# Antibody design against an HTH AraC/XylS-type domain-containing protein

The target is an HTH AraC/XylS-type domain-containing protein from Alphaproteobacteria, possibly just one domain of it.

Target sequence: MVAYNFQAQFAPDVESGRKRQTIRRDGKRRHARPGEAVQLYTGMRTKGCRQLGTGICTTSTYCAIREDGITLGNHPKVNIAEFARADGFRDFDHMKQWFRETHGLPFTGRLIAWEPQSS

Starting antibody Fv, with each chain numbered sequentially: VH: EVQLVESGAEVKKPGSSVKVSCMASGGTSSTNVYSWVRQAPGQGLEWMGGINSFINFTNYAQKFQGRVTITADASTSTVYMELSSLRSEDTAVYYCARYSFLRKGSQYPLEMGVWGQGTTVTVSS VL: QSALTQPASLSGSPGQSITISCSGSSSDMGDDNEVSWYQQHPGKAPKLIIYDVSTRPSGVSDRLSGSKSGTTASLTISGLQAEDEADYYCSSADVDLIVVFGGGTKLTVL

Every structure and outcome here comes from a computer model, so statements about binding are predictions rather than measurements.

1. Swapping heavy Phe101 to His and light Asp32 to Phe is predicted to be very damaging, and the starting design remains the parent sequence. Heavy Phe101, in CDR-H3, lies against target Ile56, Thr58 and Glu115, while light Asp32, in CDR-L1, forms a salt bridge and a backbone hydrogen bond with target Arg33. Histidine is smaller and more polar than phenylalanine, and the light-chain swap removes a complementary charge. Either could matter, but the variant cannot be placed reliably on the target.

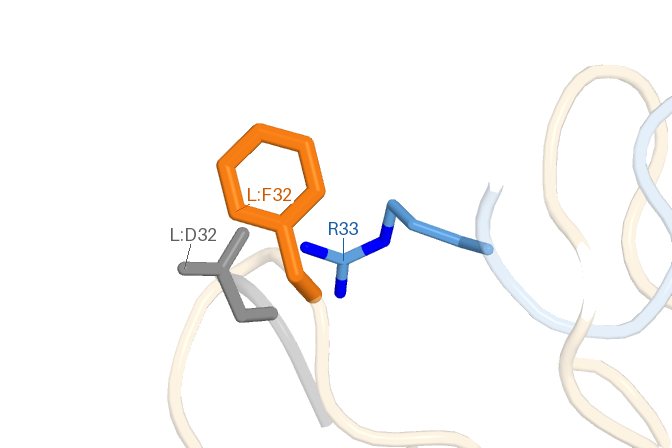
Light Asp32 to Phe beside target Arg33, laid onto the parent's pose, with the old side chain gray, the new one orange and target residues blue. These views use one predicted model apiece and draw its polar contacts as dashes; the text goes by what most predictions agree on, which may be fewer bonds.

2. With heavy Asn32 to Gly and heavy Tyr108 to Gly, the design ranks far lower. In the parent, Asn32 of CDR-H1 only grazes target Glu115, whereas Tyr108 of CDR-H3 rests on target Ile56 and pairs backbone to backbone with target Gly35. Glycine can still make that hydrogen bond, but it offers no side chain for packing and may loosen the loop. No dependable binding geometry emerges, and the effects of the two swaps cannot be separated.

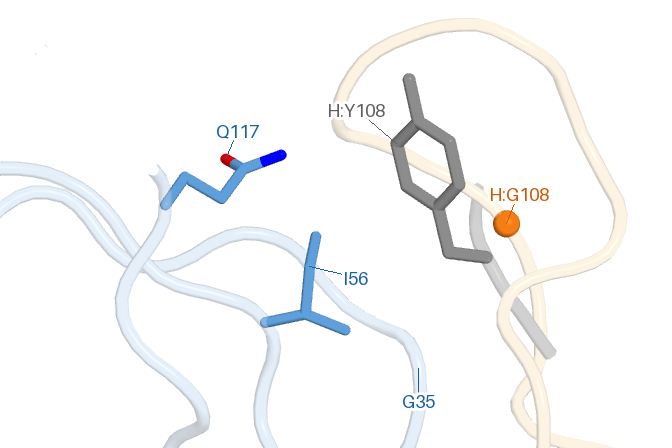
Heavy Tyr108 to Gly, with target Gly35, Ile56 and Gln117.

3. Heavy Phe54 goes to Trp and light Glu34 to Tyr, and the modelled interface improves. In CDR-H2, the tryptophan lies against target Arg20 as the phenylalanine did, with a broader ring that suits the flat guanidinium group. In CDR-L1, Glu34 had no persistent partner, but the tyrosine packs against target Arg33 and hydrogen bonds to both that residue and the backbone of target Pro34. Light Asp32 gives up its own packing on that arginine. Aromatic rings beside arginines plausibly explain the gain, though neither swap is tested alone. Both enter the parent sequence.

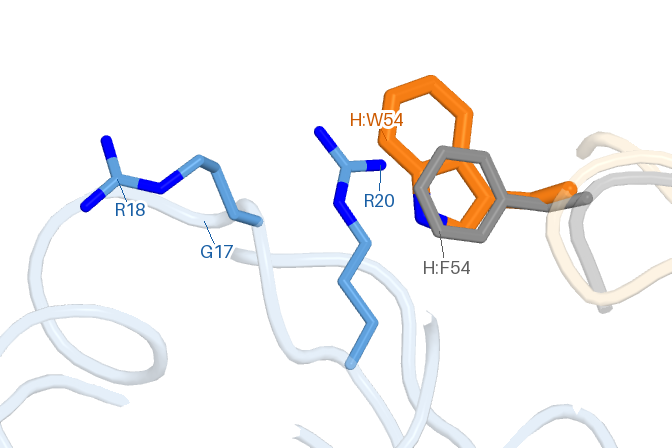
Heavy Phe54 to Trp, with target Gly17, Arg18 and Arg20.

4. Changing heavy Asn32 to Trp and light Asp96 to Leu makes the design rank much worse. In the current parent, heavy Asn32 hydrogen bonds to target Glu115 through both backbone and side chain. Light Asp96, in CDR-L3, hydrogen bonds to target Thr61 and pairs with the charge of target Arg110. Leucine's side chain can do neither, and tryptophan may be too bulky beside the glutamate. The model finds no convincing placement to check either idea against.

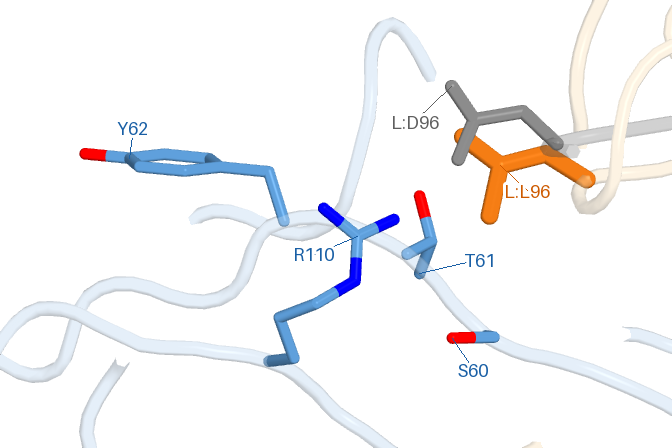
Light Asp96 to Leu, laid onto the parent's pose, with target Ser60, Thr61, Tyr62 and Arg110.

5. Heavy Leu110 to His, together with light Asp32 to Gly, is predicted to be damaging. Leu110 of CDR-H3 covers target Pro34 and Thr58, whereas the histidine sits against target Gly35, and heavy Tyr108 loses its backbone pairing with that glycine. Heavy Ser30 also replaces heavy Asn32 as a side-chain partner for target Glu115. Light Gly32 keeps the backbone hydrogen bond to target Arg33, so a disturbed CDR-H3 seems the likelier cause, although the swaps come as a pair.

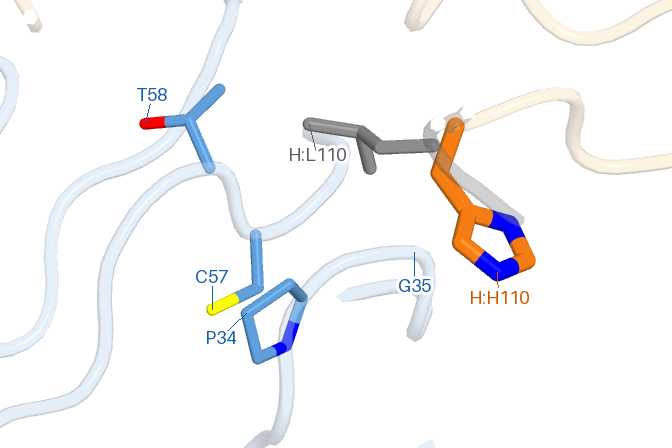
Heavy Leu110 to His, with target Pro34, Gly35, Cys57 and Thr58.

6. When heavy Asn32 and heavy Asn52 are both changed to Ile, the modelled interface deteriorates sharply. Ile32 no longer engages target Glu115. Asn52, in CDR-H2, hydrogen bonds to Thr58 and Thr59 on a target strand, while Ile52 merely leans on Thr59. The neighbours suffer too: heavy Val33 leaves target Thr58, and heavy Ile55 leaves target Gln21 and Thr59. Light Tyr34 gains packing on target Pro34, but that apparently cannot make up for the lost hydrogen bonds and looser heavy-chain fit.

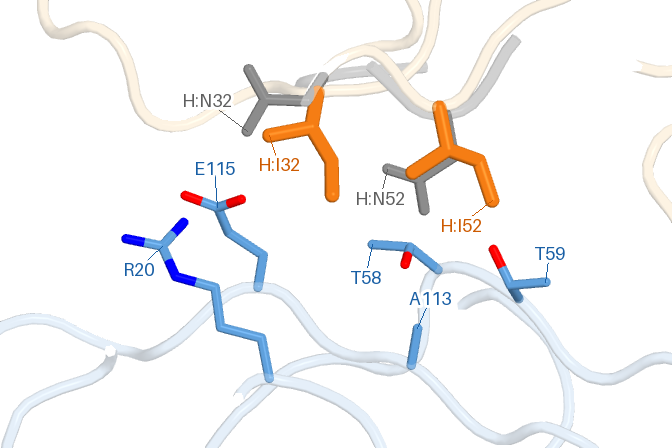
Heavy Asn52 to Ile and heavy Asn32 to Ile, with target Arg20, Thr58, Thr59, Ala113 and Glu115.

7. Next come heavy Asn52 to Thr and heavy Ile55 to Thr, and the result ranks far below the parent. Threonine is polar, but at position 52 it only brushes target Thr58 and Thr59, probably because it lacks the reach of the asparagine amide. Ile55 fits against target Gln21, Thr59 and Ala113, whereas the smaller Thr55 keeps just a faint contact with Gln21. Both swaps thin out the contact between CDR-H2 and the target's strands.

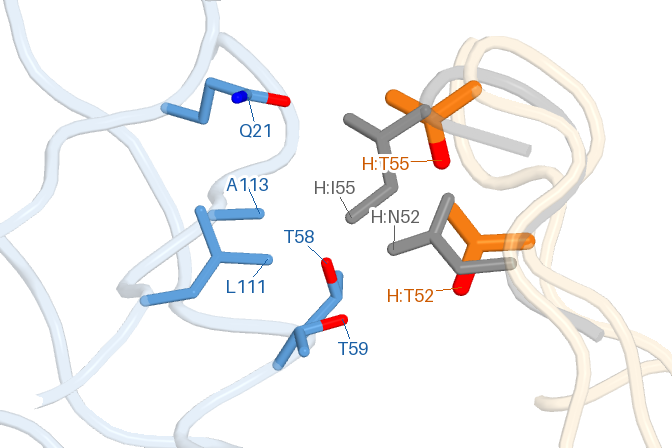
Heavy Ile55 to Thr and heavy Asn52 to Thr, with target Gln21, Thr58, Thr59, Leu111 and Ala113.

8. The pairing of heavy Trp54 to Asp with heavy Asn56 to Arg is predicted to be strongly damaging. Arg56 turns a hydrogen bond with Glu82, on a target helix, into a salt bridge, and heavy Thr58 comes to rest on target His75. However, Asp54 gives up the ring's contact with target Arg20 and puts a negative charge close to target Glu115. Heavy Asn32 loses its side-chain bond to that glutamate, and heavy Val33 and Ile55 lose packing. Repulsion and the missing ring probably outweigh the new salt bridge.

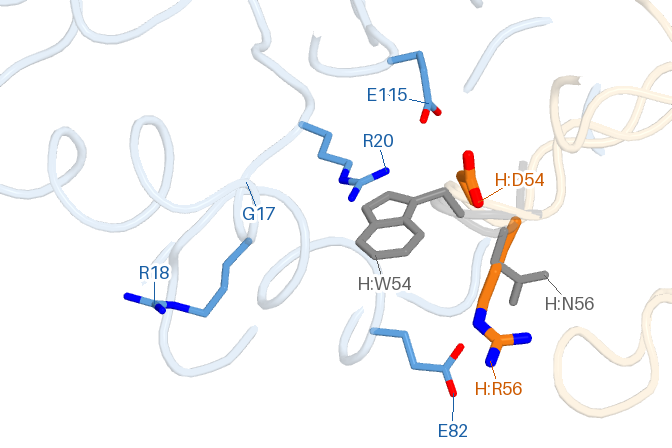
Heavy Trp54 to Asp and heavy Asn56 to Arg, with target Gly17, Arg18, Arg20, Glu82 and Glu115.

9. Heavy Asn52 to Pro combined with light Asp32 to Arg ranks far worse. Proline has no amide side chain to offer target Thr58 and Thr59, and it may distort CDR-H2. The new arginine would bring a positive charge next to target Arg33. Both are reasonable suspects, but the model does not settle on a bound arrangement.

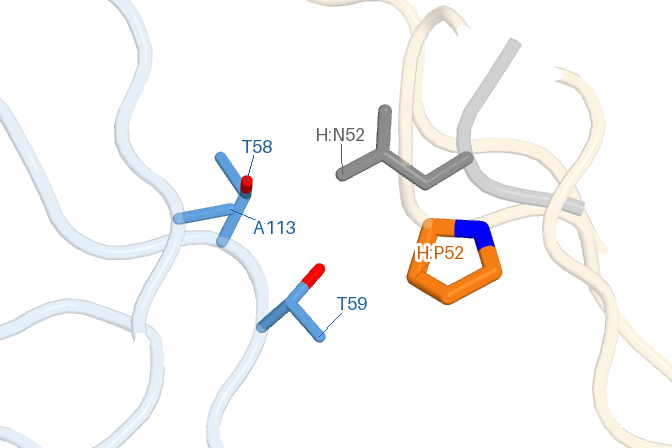
Heavy Asn52 to Pro, with target Thr58, Thr59 and Ala113.

10. With heavy Ile55 to Glu and light Asp32 to Asn, the modelled interface deteriorates badly. The variant's position on the target is too uncertain to read contacts from. Light Asn32 is a conservative change that could keep the backbone bond to target Arg33. I would sooner suspect heavy Glu55, which puts a carboxylate where a hydrocarbon side chain met target Thr59 and Ala113.

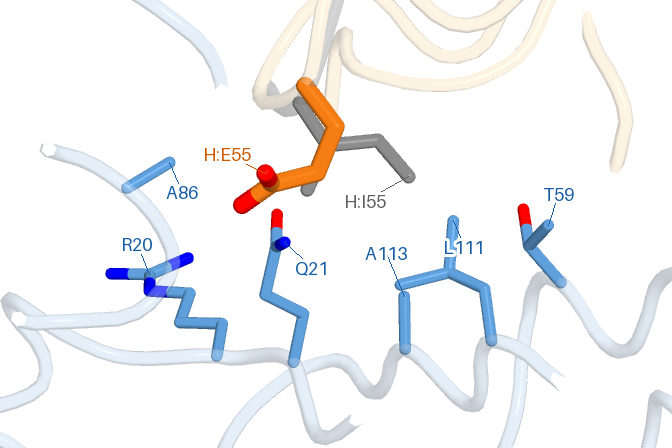
Heavy Ile55 to Glu, laid onto the parent's pose, with target Arg20, Gln21, Thr59, Leu111 and Ala113.

11. Light Asp32 to Glu, made on its own, is predicted to be tolerated, ranking about level with the parent. The backbone hydrogen bond to target Arg33 survives, and the longer side chain makes a salt bridge to it. That brings no clear benefit, perhaps because an ion pair open to solvent is worth little. The parent keeps its aspartate.

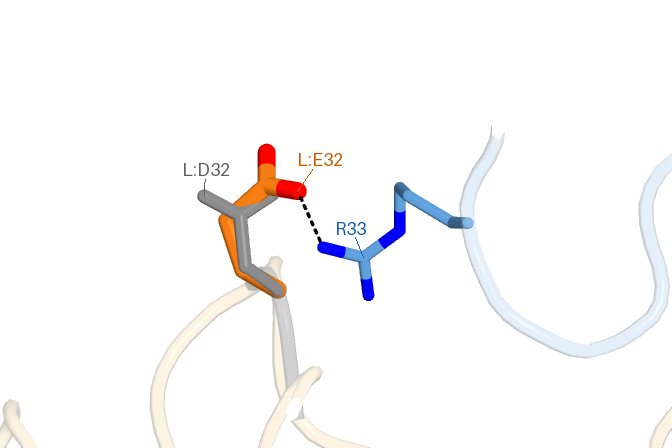
Light Asp32 to Glu, with target Arg33.

12. Swapping heavy Ile55 to Thr and light Asp96 to Leu sends the design far down the ranking. The first swap shrinks the side chain facing target Gln21, Thr59 and Ala113, and the second removes the carboxylate serving target Thr61 and Arg110. No trustworthy complex results. Each swap has already appeared in a low-ranking pair, which casts suspicion on both without isolating either.

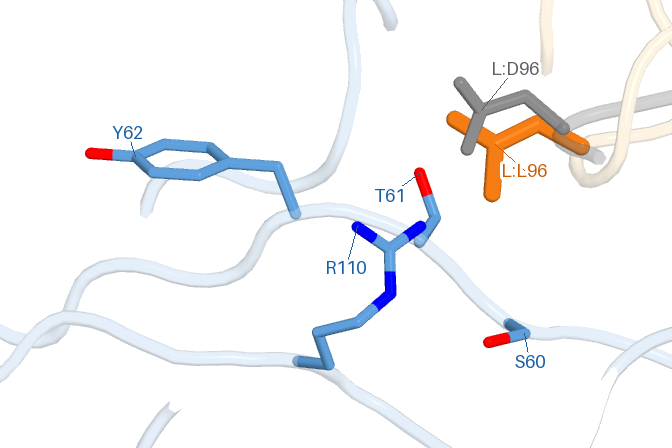
Light Asp96 to Leu, laid onto the parent's pose, with target Ser60, Thr61, Tyr62 and Arg110.

13. The single swap of heavy Phe57 to Ile is predicted to be advantageous. In CDR-H2, the phenylalanine spans target Thr59, Thr61 and Leu72. The isoleucine keeps Leu72, leaves the threonines and meets His75 in the adjoining target loop. Heavy Thr58 also settles on that histidine, and heavy Asn32 packs against target Glu115, while heavy Ile55 lets go of target Gln21 and heavy Leu110 of target Pro34. The smaller, branched side chain seems to let CDR-H2 sit closer to the His75 loop. Ile57 joins the parent sequence.

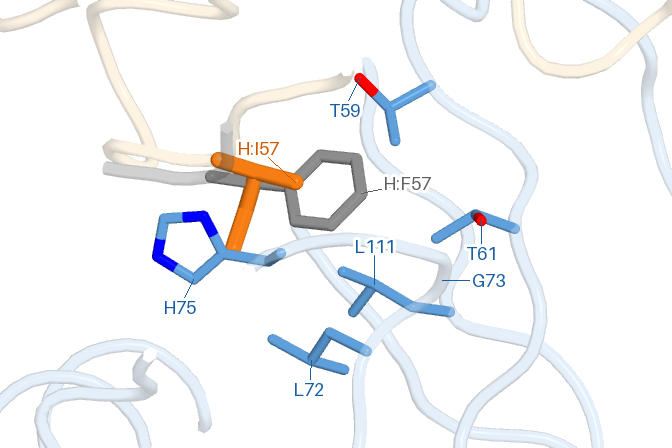
Heavy Phe57 to Ile, with target Thr59, Thr61, Leu72, Gly73, His75 and Leu111.

14. Heavy Tyr108 to Gln, along with light Asp96 to Glu, ranks higher than the parent. Heavy Gln108 preserves both the backbone pairing with target Gly35 and the packing on target Ile56, so those contacts need no ring. Light Glu96 keeps the hydrogen bond to target Thr61 and the salt bridge to target Arg110, and it also packs on Thr61 and reaches the backbone of target Tyr62. Heavy framework residues Tyr60 and Gln65 gain hydrogen bonds to target Asn74. The glutamate's extra length is an attractive explanation, but the credit belongs to the pair, and both swaps are carried forward.

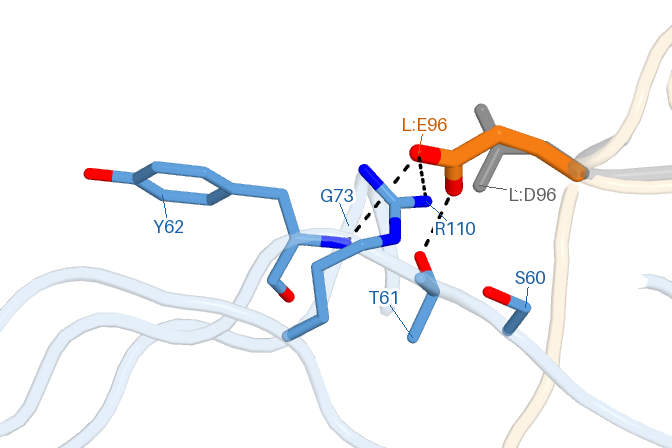
Light Asp96 to Glu, with target Ser60, Thr61, Tyr62, Gly73 and Arg110.

15. Heavy Asn52 to Asp, with no other change, ranks much lower and is not kept. The aspartate still hydrogen bonds to target Thr58 and Thr59, and heavy Ser106 even gains a backbone pairing with target Ala37. Elsewhere, heavy Asn32, Thr58 and Tyr60 lose contacts with target Glu115, His75 and Asn74, respectively. The local bonds do not explain so large a drop. A likely cause is the cost of burying a charge that cannot donate hydrogen bonds as the amide can.

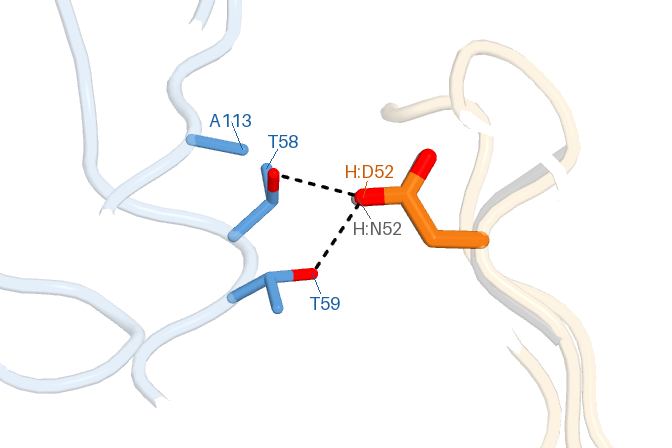
Heavy Asn52 to Asp, with target Thr58, Thr59 and Ala113.

The best design overall is the one from step 14, carrying heavy Trp54, Ile57 and Gln108 with light Tyr34 and Glu96. It ranks far above the start, and its interface is predicted with confidence.

Final sequence: VH: EVQLVESGAEVKKPGSSVKVSCMASGGTSSTNVYSWVRQAPGQGLEWMGGINSWINITNYAQKFQGRVTITADASTSTVYMELSSLRSEDTAVYYCARYSFLRKGSQQPLEMGVWGQGTTVTVSS VL: QSALTQPASLSGSPGQSITISCSGSSSDMGDDNYVSWYQQHPGKAPKLIIYDVSTRPSGVSDRLSGSKSGTTASLTISGLQAEDEADYYCSSADVELIVVFGGGTKLTVL

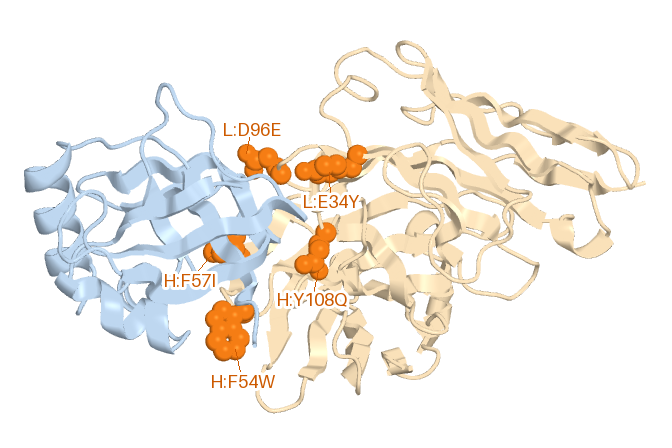
The final complex, with the target pale blue, the antibody pale orange and the side chains that differ from the start as orange spheres.

The predictions favor a neutral amide at heavy position 52, facing target Thr58 and Thr59; every variant that replaces it ranks far lower, even with aspartate as the only change. Around it they favor hydrophobic side chains, namely heavy Val33, Phe101 and Leu110 over target Thr58 and heavy Ile55 over target Thr59 and Ala113. At heavy position 57, isoleucine is preferred to phenylalanine beside target Leu72 and His75. Heavy Thr58, Tyr60 and Gln65 extend the interface along that target loop, and heavy position 108 holds the backbone pairing with target Gly35 using either tyrosine or glutamine.

On evidence mostly from paired swaps, the predictions also favor aromatic rings at heavy position 54 and light position 34, against target Arg20 and Arg33. They favor an acid at light position 96 for target Thr61 and Arg110, and asparagine at heavy position 32 for target Glu115. Light position 32 takes aspartate or glutamate about equally well. The changes to avoid are a negative charge at heavy positions 52, 54 or 55, a smaller polar residue at heavy 55, histidine at heavy 101 or 110, glycine at heavy 108 and leucine at light 96. A new salt bridge alone is no guarantee of better predicted binding to this target.